The target is a thioesterase domain-containing protein.

Target sequence: MIHTVHTVRVRYGETDPMKYVYYGNYAEYFEVARVELFRSIGIAYDEIENRGIWLLVSEYHTKYLKPARYDEVLEIHTFIKKLPDGVRIIFDYEIYNPKGEKITEASTTLFFLNAKTGRIMPCSDFLLDLMKPYF

Starting minibinder sequence: MKIRLKVKRVKDGILHYHEINLENKDPDEIKALLKLIGLDKADELKVEKDPEEGLILILKDEKGEKVPSEIKVKSVKEIENGVEAELEIN

Here is the predicted structure of the unmutated complex.
């Protein structure tokens, strides 16, 4: 499987008046996580798009075990546990706080879209070849 | 007692499923977790038995008043050592 780790420091603008992270900012953390995962296997996210491959989020599952606060450094683990075998790719996530506690479990389901035709397509052989060595 | 909330939300064509467990949380953590799933006005959650409805979920704001009806409670069921509630938020 593919597994990456990156960190984010919670910024003031990502929190409500009580210093807790807004739920919408978790989606932004996961977007960055996907970008970092692709970089770790040798491709920048904009290069994927330049090849005419778009990834669209269709579904978001999140279990909130504990809230996150302003100025915490969060450790984000990102996984692709299964090689894509169709039109979908699933990312899984685990977030840990500075105490080492798991605070969030999540997944996102994305579809591959052909940028030229606007149609859903299977995962390209180019992306499969990049991912295959990890499986 | 375990209280598990599962929230379904559709926004901009994206399906969101949120889940929280309120077991062993202090009041500030409960408030923060409720805000994370879109229940911004709720400070407190209680489960009661109603003679006609069975198990019901009561959400209260910081003044102790019931939280507004934009939250749809789809089901409340017993689980081992607690309850699970399914909510839909517009």
């Amino acid at each position: 499987m593919i597994h990456t780790v990156h960190t984010v420091r919670v910024r003031y603008g990502e929190t409500d008046p009580m210093k807790y992270v807004y739920y919408g900012n978790y989606a932004e953390y996961f977007e960055v996580a996907r970008v970092e995962l692709f970089r770790s296997i040798g491709i920048a996210y904009d290069e994927i798009e330049n090849r005419g491959i778009w990834l669209l989020v269709s579904e978001y599952h999140t279990k909130y075990l504990k809230p996150a606060r302003y100025d915490e450094v969060l450790e984000i683990h990102t996984f692709i546990k299964k090689l894509p075998d169709g039109v979908r790719i699933i990312f899984d996530y685990e977030i840990y706080n500075p105490k080492g506690e798991k605070i969030t479990e999540a997944s996102t389901t994305l579809f591959f879209l052909n940028a030229k035709t606007g149609r859903i397509m299977p995962c390209s052989d180019f992306l499969l070849d990049l991912m295959k060595p990890y499986f | 007692m375990k209280i598990r909330l599962k929230v379904k939300r559709v926004k901009d064509g994206i399906l969101h499923y949120h889940e929280i467990n309120l077991e062993n949380k202090d009041p500030d953590e409960i408030k923060a977790l409720l805000k994370l799933i879109g229940l911004d006005k709720a400070d407190e959650l209680k489960v009661e038995k109603d003679p006609e409805e069975g198990l019901i979920l009561i959400l209260k704001d910081e003044k102790g008043e019931k939280v507004p009806s934009e939250i749809k409670v789809k089901s409340v069921k017993e689980i081992e050592n607690g309850v699970e509630a399914e909510l839909e938020i517009n």

All structures and outcomes are computed rather than measured, so every statement about binding is a prediction drawn from a modelled interface.

## Trial 1

The binder's first helix takes two substitutions, L to Y at position 33 and L to D at position 36. Both leucines touch target Y64 and P67; L33 also reaches target K66, and L36 target Y23 and Y26.

The pair is predicted to diminish binding greatly and is dropped. No reliable bound arrangement emerges. Burying a charge among aromatic rings is probably costly, though the bulky tyrosine may also contribute.

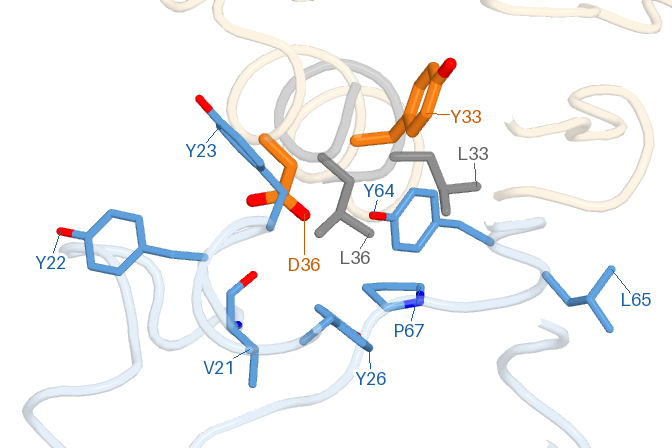
L to Y at position 33 and L to D at position 36 are overlaid on the earlier pose near target Y23, Y64 and P67, with old side chains gray, new ones orange and target residues blue. These views use one predicted model apiece and draw its polar contacts as dashes; the text counts only contacts that most of the models share.

## Trial 2

The substitutions are E to D at position 19 and L to S at position 36. E19, on the binder's second strand, forms backbone hydrogen bonds with target T62 and Y64 and lies against K63. Binder L36 sits among the target's tyrosines.

This variant is expected to be a much weaker binder, so the starting design stays. Its placement is uncertain. Both side chains shorten, and serine plausibly leaves a hydrophobic gap.

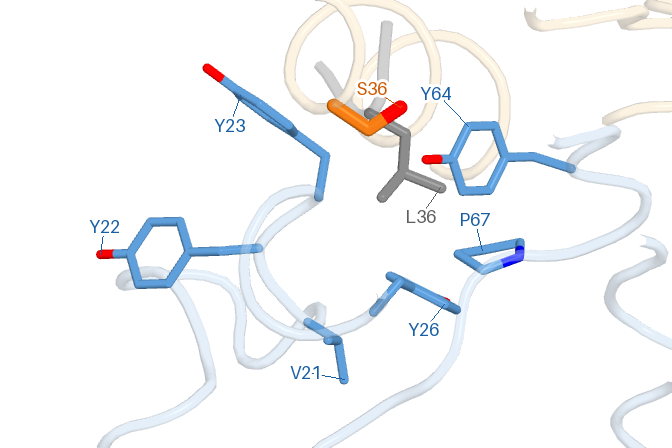
L to S at position 36 is overlaid on the earlier pose near target Y23, Y26 and Y64.

## Trial 3

This trial combines H to F at position 16, D to E at position 28 and L to I at position 36. Binder H16 touches target Y60, D28 grazes target Y20, and L36 meets target Y23, Y26, Y64 and P67.

The combination is predicted to boost binding and becomes the best design so far. F16 spans target Y23 and Y60. I36 retains target Y26, Y64 and P67 and makes a backbone hydrogen bond with Y23, while binder E28 has no lasting contact. Better nonpolar packing is a likely reason, but no substitution is isolated.

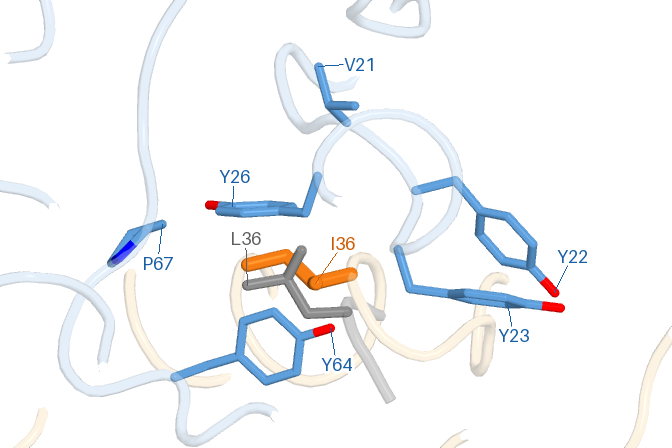
L to I at position 36 is shown with target Y23, Y26, Y64 and P67.

## Trial 4

F to K at position 16 accompanies E to D at position 19. The phenylalanine rests against target Y23 and Y60, and the glutamate's side chain against target K63.

The change is predicted to be strongly deleterious and is discarded. The binder finds no dependable position. Lysine may be a poor replacement for a ring beside two tyrosines, and aspartate has less reach than glutamate.

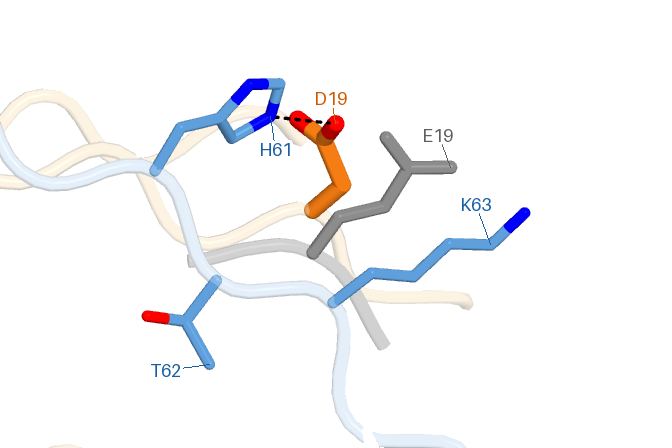
E to D at position 19 is shown with target H61, T62 and K63.

## Trial 5

Two binder glutamates change: E to L at position 19 and E to R at position 29. Their side chains contact target K63 and P67, respectively.

A far weaker binder is expected, and neither substitution is kept. The modelled complex is too uncertain to give contacts. Making the binder more positive near target K63 and K66 could be unfavorable.

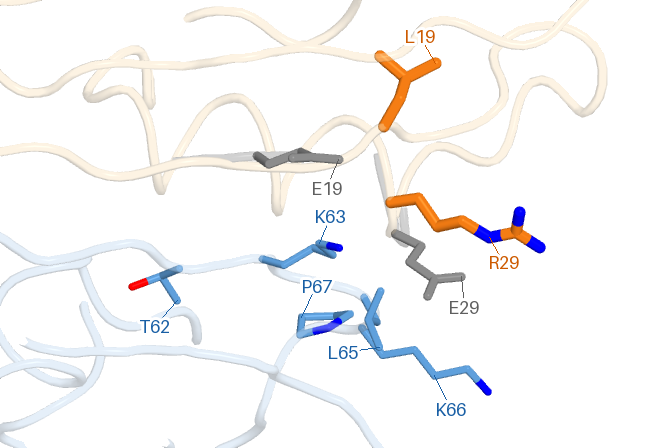
E to L at position 19 and E to R at position 29 are overlaid on the earlier pose near target K63, K66 and P67.

## Trial 6

Here the substitutions are E to S at position 19 and K to E at position 31. Binder E19 pairs with target T62 and Y64 and touches K63; binder K31 has no consistent target partner.

Together they are predicted to diminish binding sharply, leaving the best design so far unchanged. S19 keeps the same partners, E31 stays unengaged, and binder I36 gains contact with target Y23. These contacts do not explain the loss, although removing negative charge beside target K63 might matter.

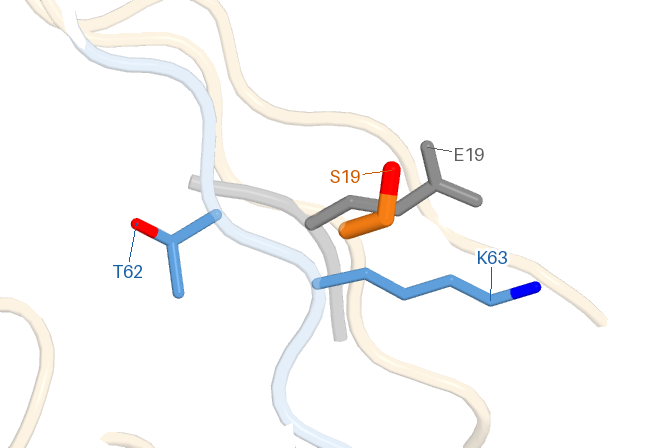
E to S at position 19 is shown with target T62 and K63.

## Trial 7

The second strand receives I to N at position 14, L to R at position 15 and H to I at position 18. I14 touches target Y60. L15 bonds to the backbone of target S58 and Y60 and lies against E59. H18 contacts target Y23 and hydrogen-bonds to Y64.

The set is predicted to be highly deleterious and is dropped. No convincing complex forms, perhaps because a nonpolar contact and a side-chain hydrogen bond are removed together.

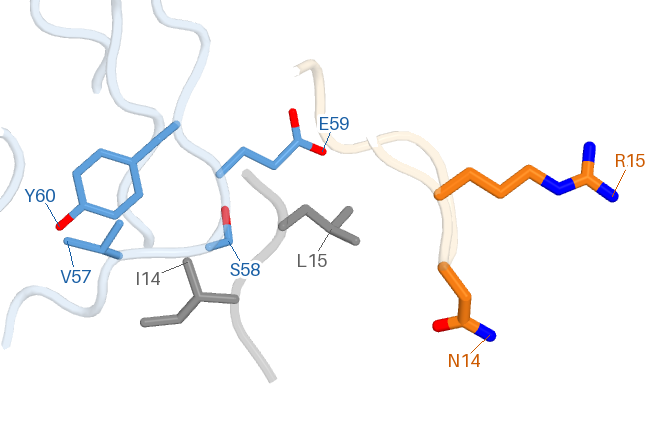
I to N at position 14 and L to R at position 15 are overlaid on the earlier pose near target V57 through Y60.

## Trial 8

This trial makes R to M at position 9 and L to N at position 15. R9, on the binder's first strand, touches and hydrogen-bonds to target Y23. L15 pairs with target S58 and Y60 and contacts E59.

The variant is expected to be a stronger binder and is carried forward. M9 rests on target Y23 without the hydrogen bond, and N15 keeps its backbone bonds but leaves target E59. Methionine may suit the aromatic surface better than a charged side chain, though the contacts alone do not account for the gain.

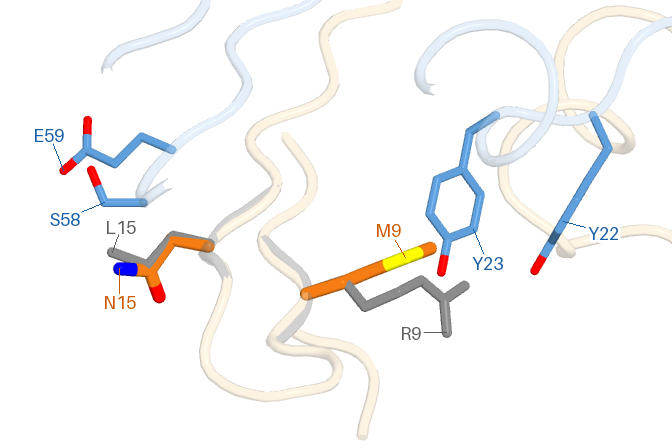
R to M at position 9 and L to N at position 15 are shown with target Y23, S58 and E59.

## Trial 9

N to D at position 21 comes with K to R at position 25. N21, on the second strand, only brushes target Y64, as the binder's loop residue K25 does target L65.

The pair is predicted to be about neutral and is not adopted. D21 forms a salt bridge with target K63, and R25 hydrogen-bonds to the backbone of target L65. Such polar contacts may only repay the cost of displacing water.

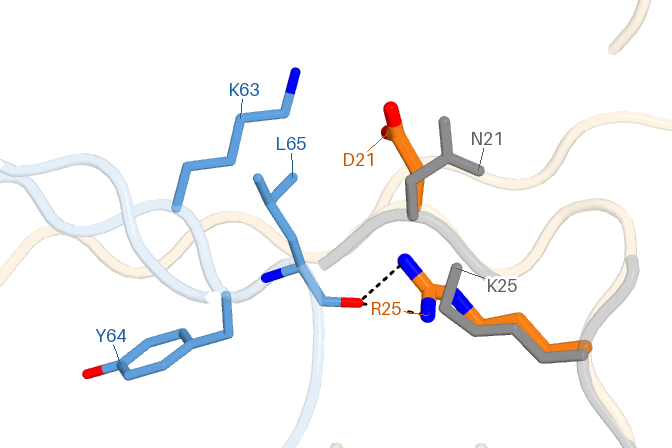
N to D at position 21 and K to R at position 25 are shown with target K63, Y64 and L65.

## Trial 10

The substitutions are K to W at position 11, H to I at position 18 and I to M at position 36. K11 skims target Y23, H18 hydrogen-bonds to target Y64, and I36 nestles among target Y22, Y23, Y26, Y64 and P67.

They are predicted to diminish binding greatly, and none is kept. The binding geometry is unresolved. Isoleucine cannot make histidine's side-chain hydrogen bond, but the large tryptophan or flexible methionine could also be responsible.

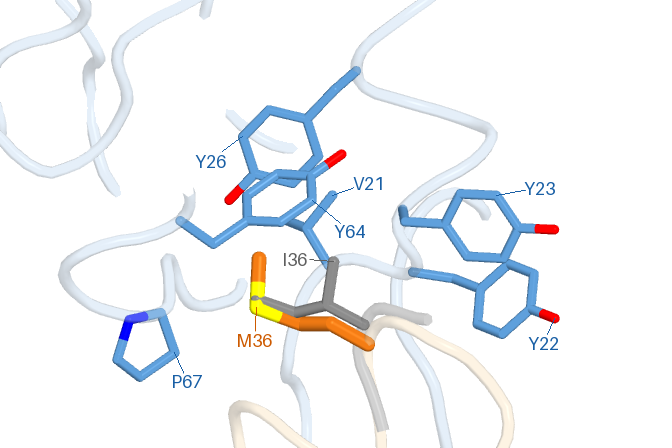
I to M at position 36 is shown with target Y23, Y26, Y64 and P67.

## Trial 11

This variant carries F to R at position 16, E to Q at position 19 and L to N at position 33. F16 touches target Y23 and Y60, E19 target K63, and L33 target Y64, K66 and P67.

It is expected to be a much weaker binder and is set aside. No trustworthy pose results, plausibly because two hydrophobic interface residues turn polar as a negative charge disappears.

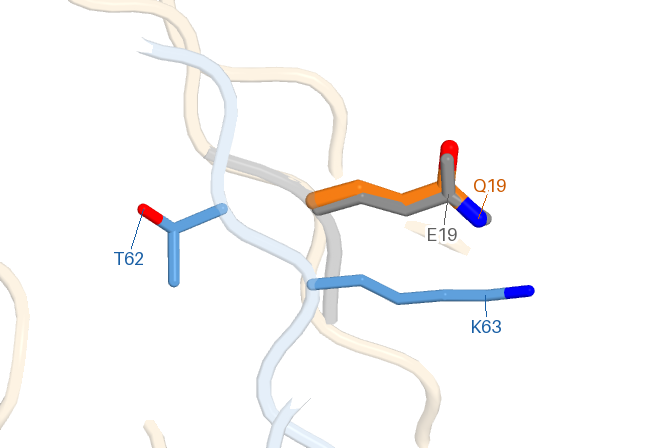
E to Q at position 19 is shown with target T62 and K63.

## Trial 12

The second strand takes N to E at position 15, F to L at position 16 and E to V at position 19. N15 pairs with target S58 and Y60, F16 meets target Y23 and Y60, and E19 lies along target T62 through Y64.

The set is predicted to be deleterious and is not kept. All three positions retain those partners, but E15 sits near the like-charged target E59. Binder Y17 loses target E59, and binder I37 loses target Y64. Repulsion and looser packing are likely contributors.

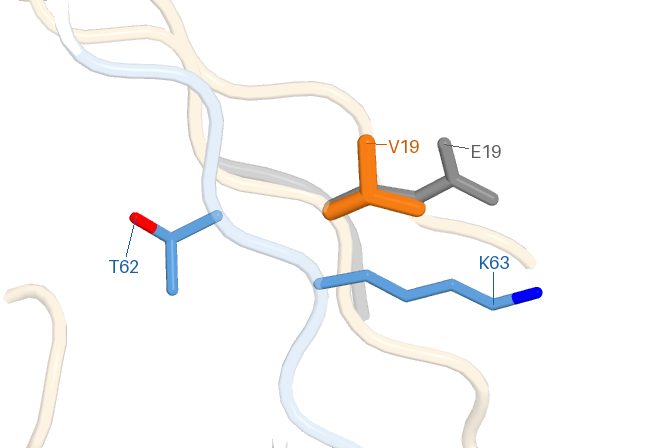
E to V at position 19 is shown with target T62 and K63.

## Trial 13

F to L at position 16 is now paired with E to P at position 19. F16 contacts target Y23 and Y60, while E19 bonds to the backbone of target T62 and Y64.

A far weaker binder is expected, so the best design so far stands. The variant cannot be placed reliably. Proline lacks a backbone amide hydrogen and probably interrupts the strand pairing.

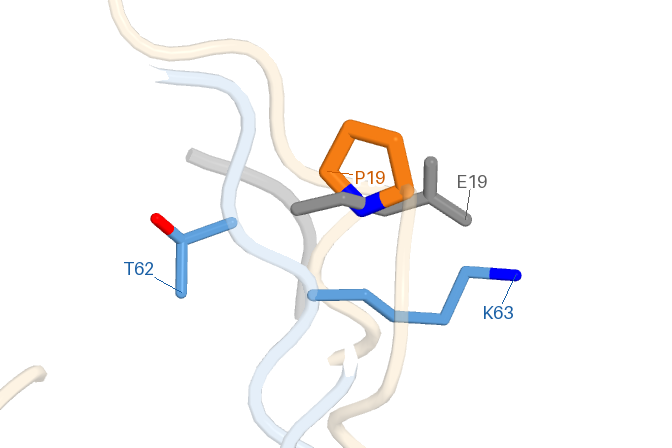
E to P at position 19 is overlaid on the earlier pose near target T62 and K63.

## Trial 14

The substitutions are N to D at position 21 and E to K at position 44. N21 grazes target Y64, and E44, on the binder's third strand, has no regular target contact.

The effect is predicted to be roughly neutral, and neither is retained. D21 likewise just brushes target Y64, and K44 stays unengaged. The salt bridge from trial 9 does not recur, suggesting that it is marginal.

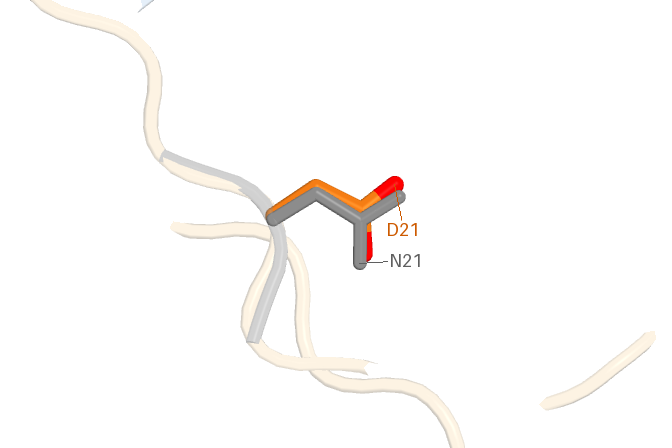
N to D at position 21 is shown, with no target residue near enough to draw.

## Trial 15

This trial joins K to Q at position 25, E to Y at position 28 and L to I at position 33. K25 skims target L65, E28 has no stable partner, and L33 lies against target Y64, K66 and P67.

The combination is predicted to diminish binding and is dropped. The binder shifts: Y28 meets target M18 and Y20, and E29 gains target Y20, while Q25 and I33 make no lasting contact. Binder F16 loses target Y23, A32 loses target P67, and I36 loses its backbone bond to target Y23. The new contacts apparently do not compensate.

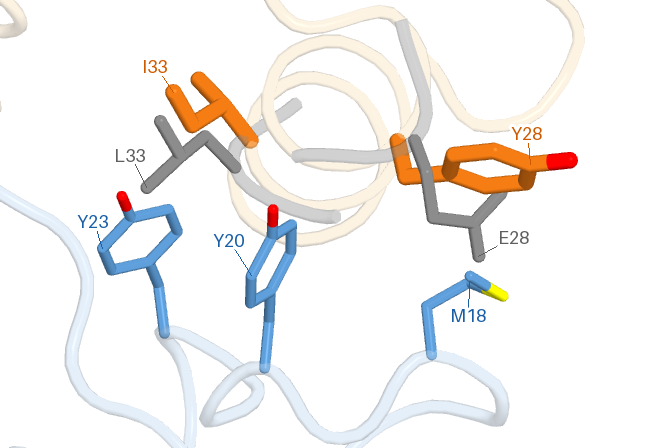
E to Y at position 28 and L to I at position 33 appear near target M18, Y20 and Y23, with the old binder overlaid on the new pose.

## Trial 16

H to I at position 18 accompanies I to S at position 36. H18 touches target Y23 and Y64, hydrogen-bonding to the latter, and I36 sits against the target's tyrosine cluster and P67.

The pair is predicted to be strongly deleterious and is discarded. I18 touches both rings without the hydrogen bond, and S36 keeps only its backbone bond to target Y23. These losses probably outweigh a new contact between binder K31 and target M18.

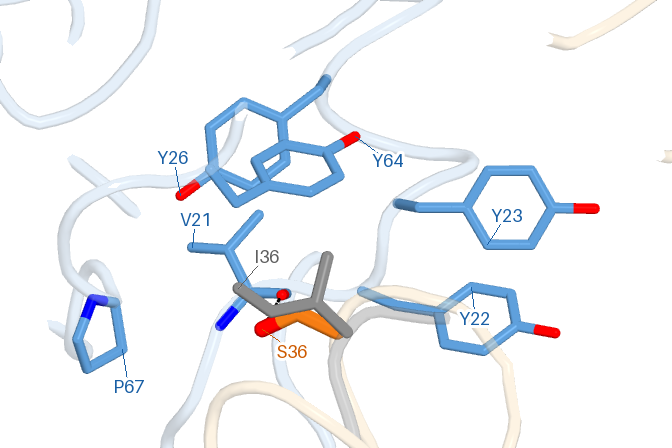
I to S at position 36 is shown with target Y22, Y23, Y26, Y64 and P67.

## Trial 17

Two neighbors change: H to K at position 18 and E to P at position 19. H18 engages target Y23 and Y64, and E19 pairs with target T62 and Y64.

This is predicted to diminish binding severely and is not carried forward. No well-defined complex emerges. Proline again probably disrupts backbone pairing, and lysine may fit poorly against the rings.

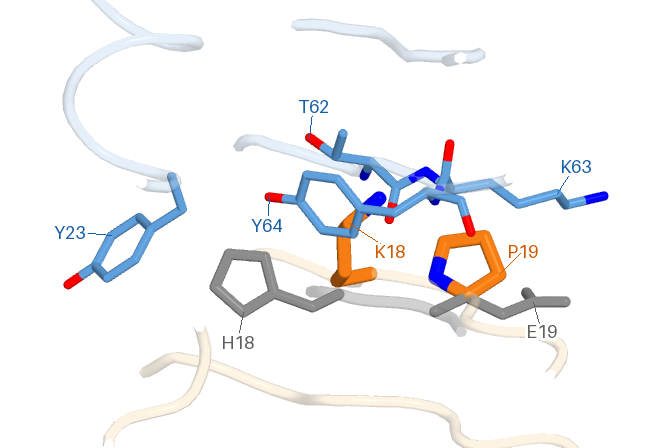
H to K at position 18 and E to P at position 19 are overlaid on the earlier pose near target Y23, T62, K63 and Y64.

## Trial 18

The substitutions are E to L at position 19 and I to W at position 37. E19 runs along target T62 through Y64, and I37 touches target Y64 from the binder's helix.

The variant is expected to be a much weaker binder and is dropped. Its position on the target is unclear. Tryptophan may crowd the interface, while leucine removes the charge beside target K63.

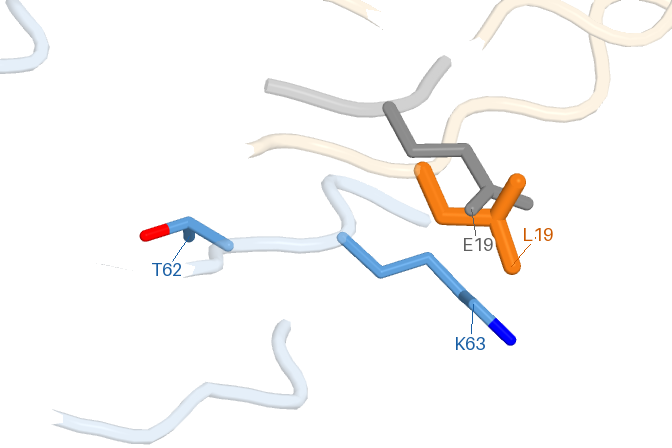
E to L at position 19 is overlaid on the earlier pose near target T62 and K63.

## Trial 19

A to V at position 42, in a binder loop, comes with L to I at position 45, on the third strand. Neither original residue consistently touches the target.

The pair is predicted to be beneficial and is kept. V42 and I45 also lack regular target partners, so direct contacts do not explain the gain. An effect on the binder's own fold is possible.

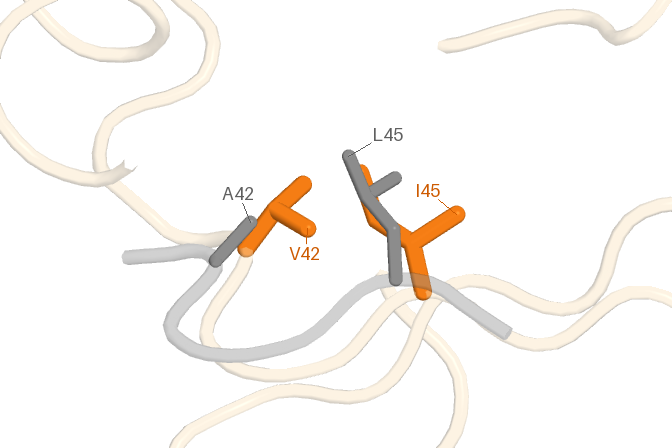
A to V at position 42 and L to I at position 45 are shown, with no target residue near enough to draw.

## Final design

The best design overall comes from trial 19 and also carries the substitutions of trials 3 and 8. It has a confidently modelled interface and is expected to be a far stronger binder than the start.

Final sequence: MKIRLKVKMVKDGINFYHEINLENKDPEEIKALLKIIGLDKVDEIKVEKDPEEGLILILKDEKGEKVPSEIKVKSVKEIENGVEAELEIN

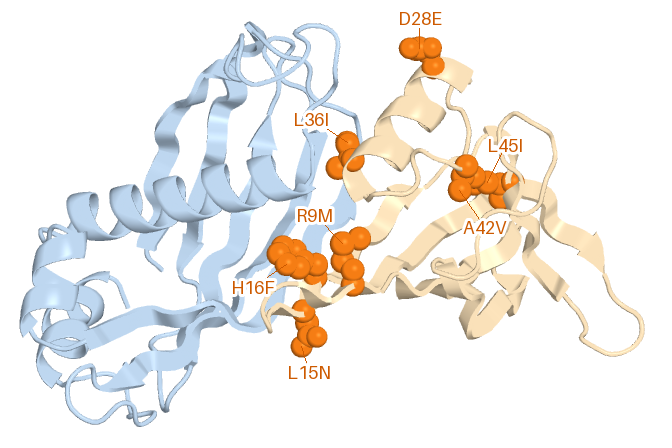
The whole final complex shows the target in pale blue, the binder in pale orange and side chains that differ from the start as orange spheres.

## What this target wants

The predictions favor a binder strand whose backbone pairs, through positions 15, 17 and 19, with target S58, Y60, T62 and Y64. Along it, they favor nonpolar I14 against target V57 and Y60, uncharged N15, aromatic F16 against target Y23 and Y60, and H18 hydrogen-bonded to target Y64. Glutamate is preferred at position 19, beside target K63: every variant replacing it is predicted to bind more weakly. Binder Y17, I20 and A32 also carry contacts but are never varied.

Around target Y23, Y26, Y64 and P67, the predictions favor medium-sized hydrophobic side chains, supplied by binder L33, I36 and I37 on the helix and M9 on the first strand.

They disfavor variants with proline in the pairing strand, negative charge at position 15, positive charge at 16, no histidine at 18, small polar residues at 33 or 36, or large rings at 33 or 37. Extra polar contacts from positions 21 and 25 bring no predicted gain. Because every trial changes several residues, each preference for a single position remains an inference.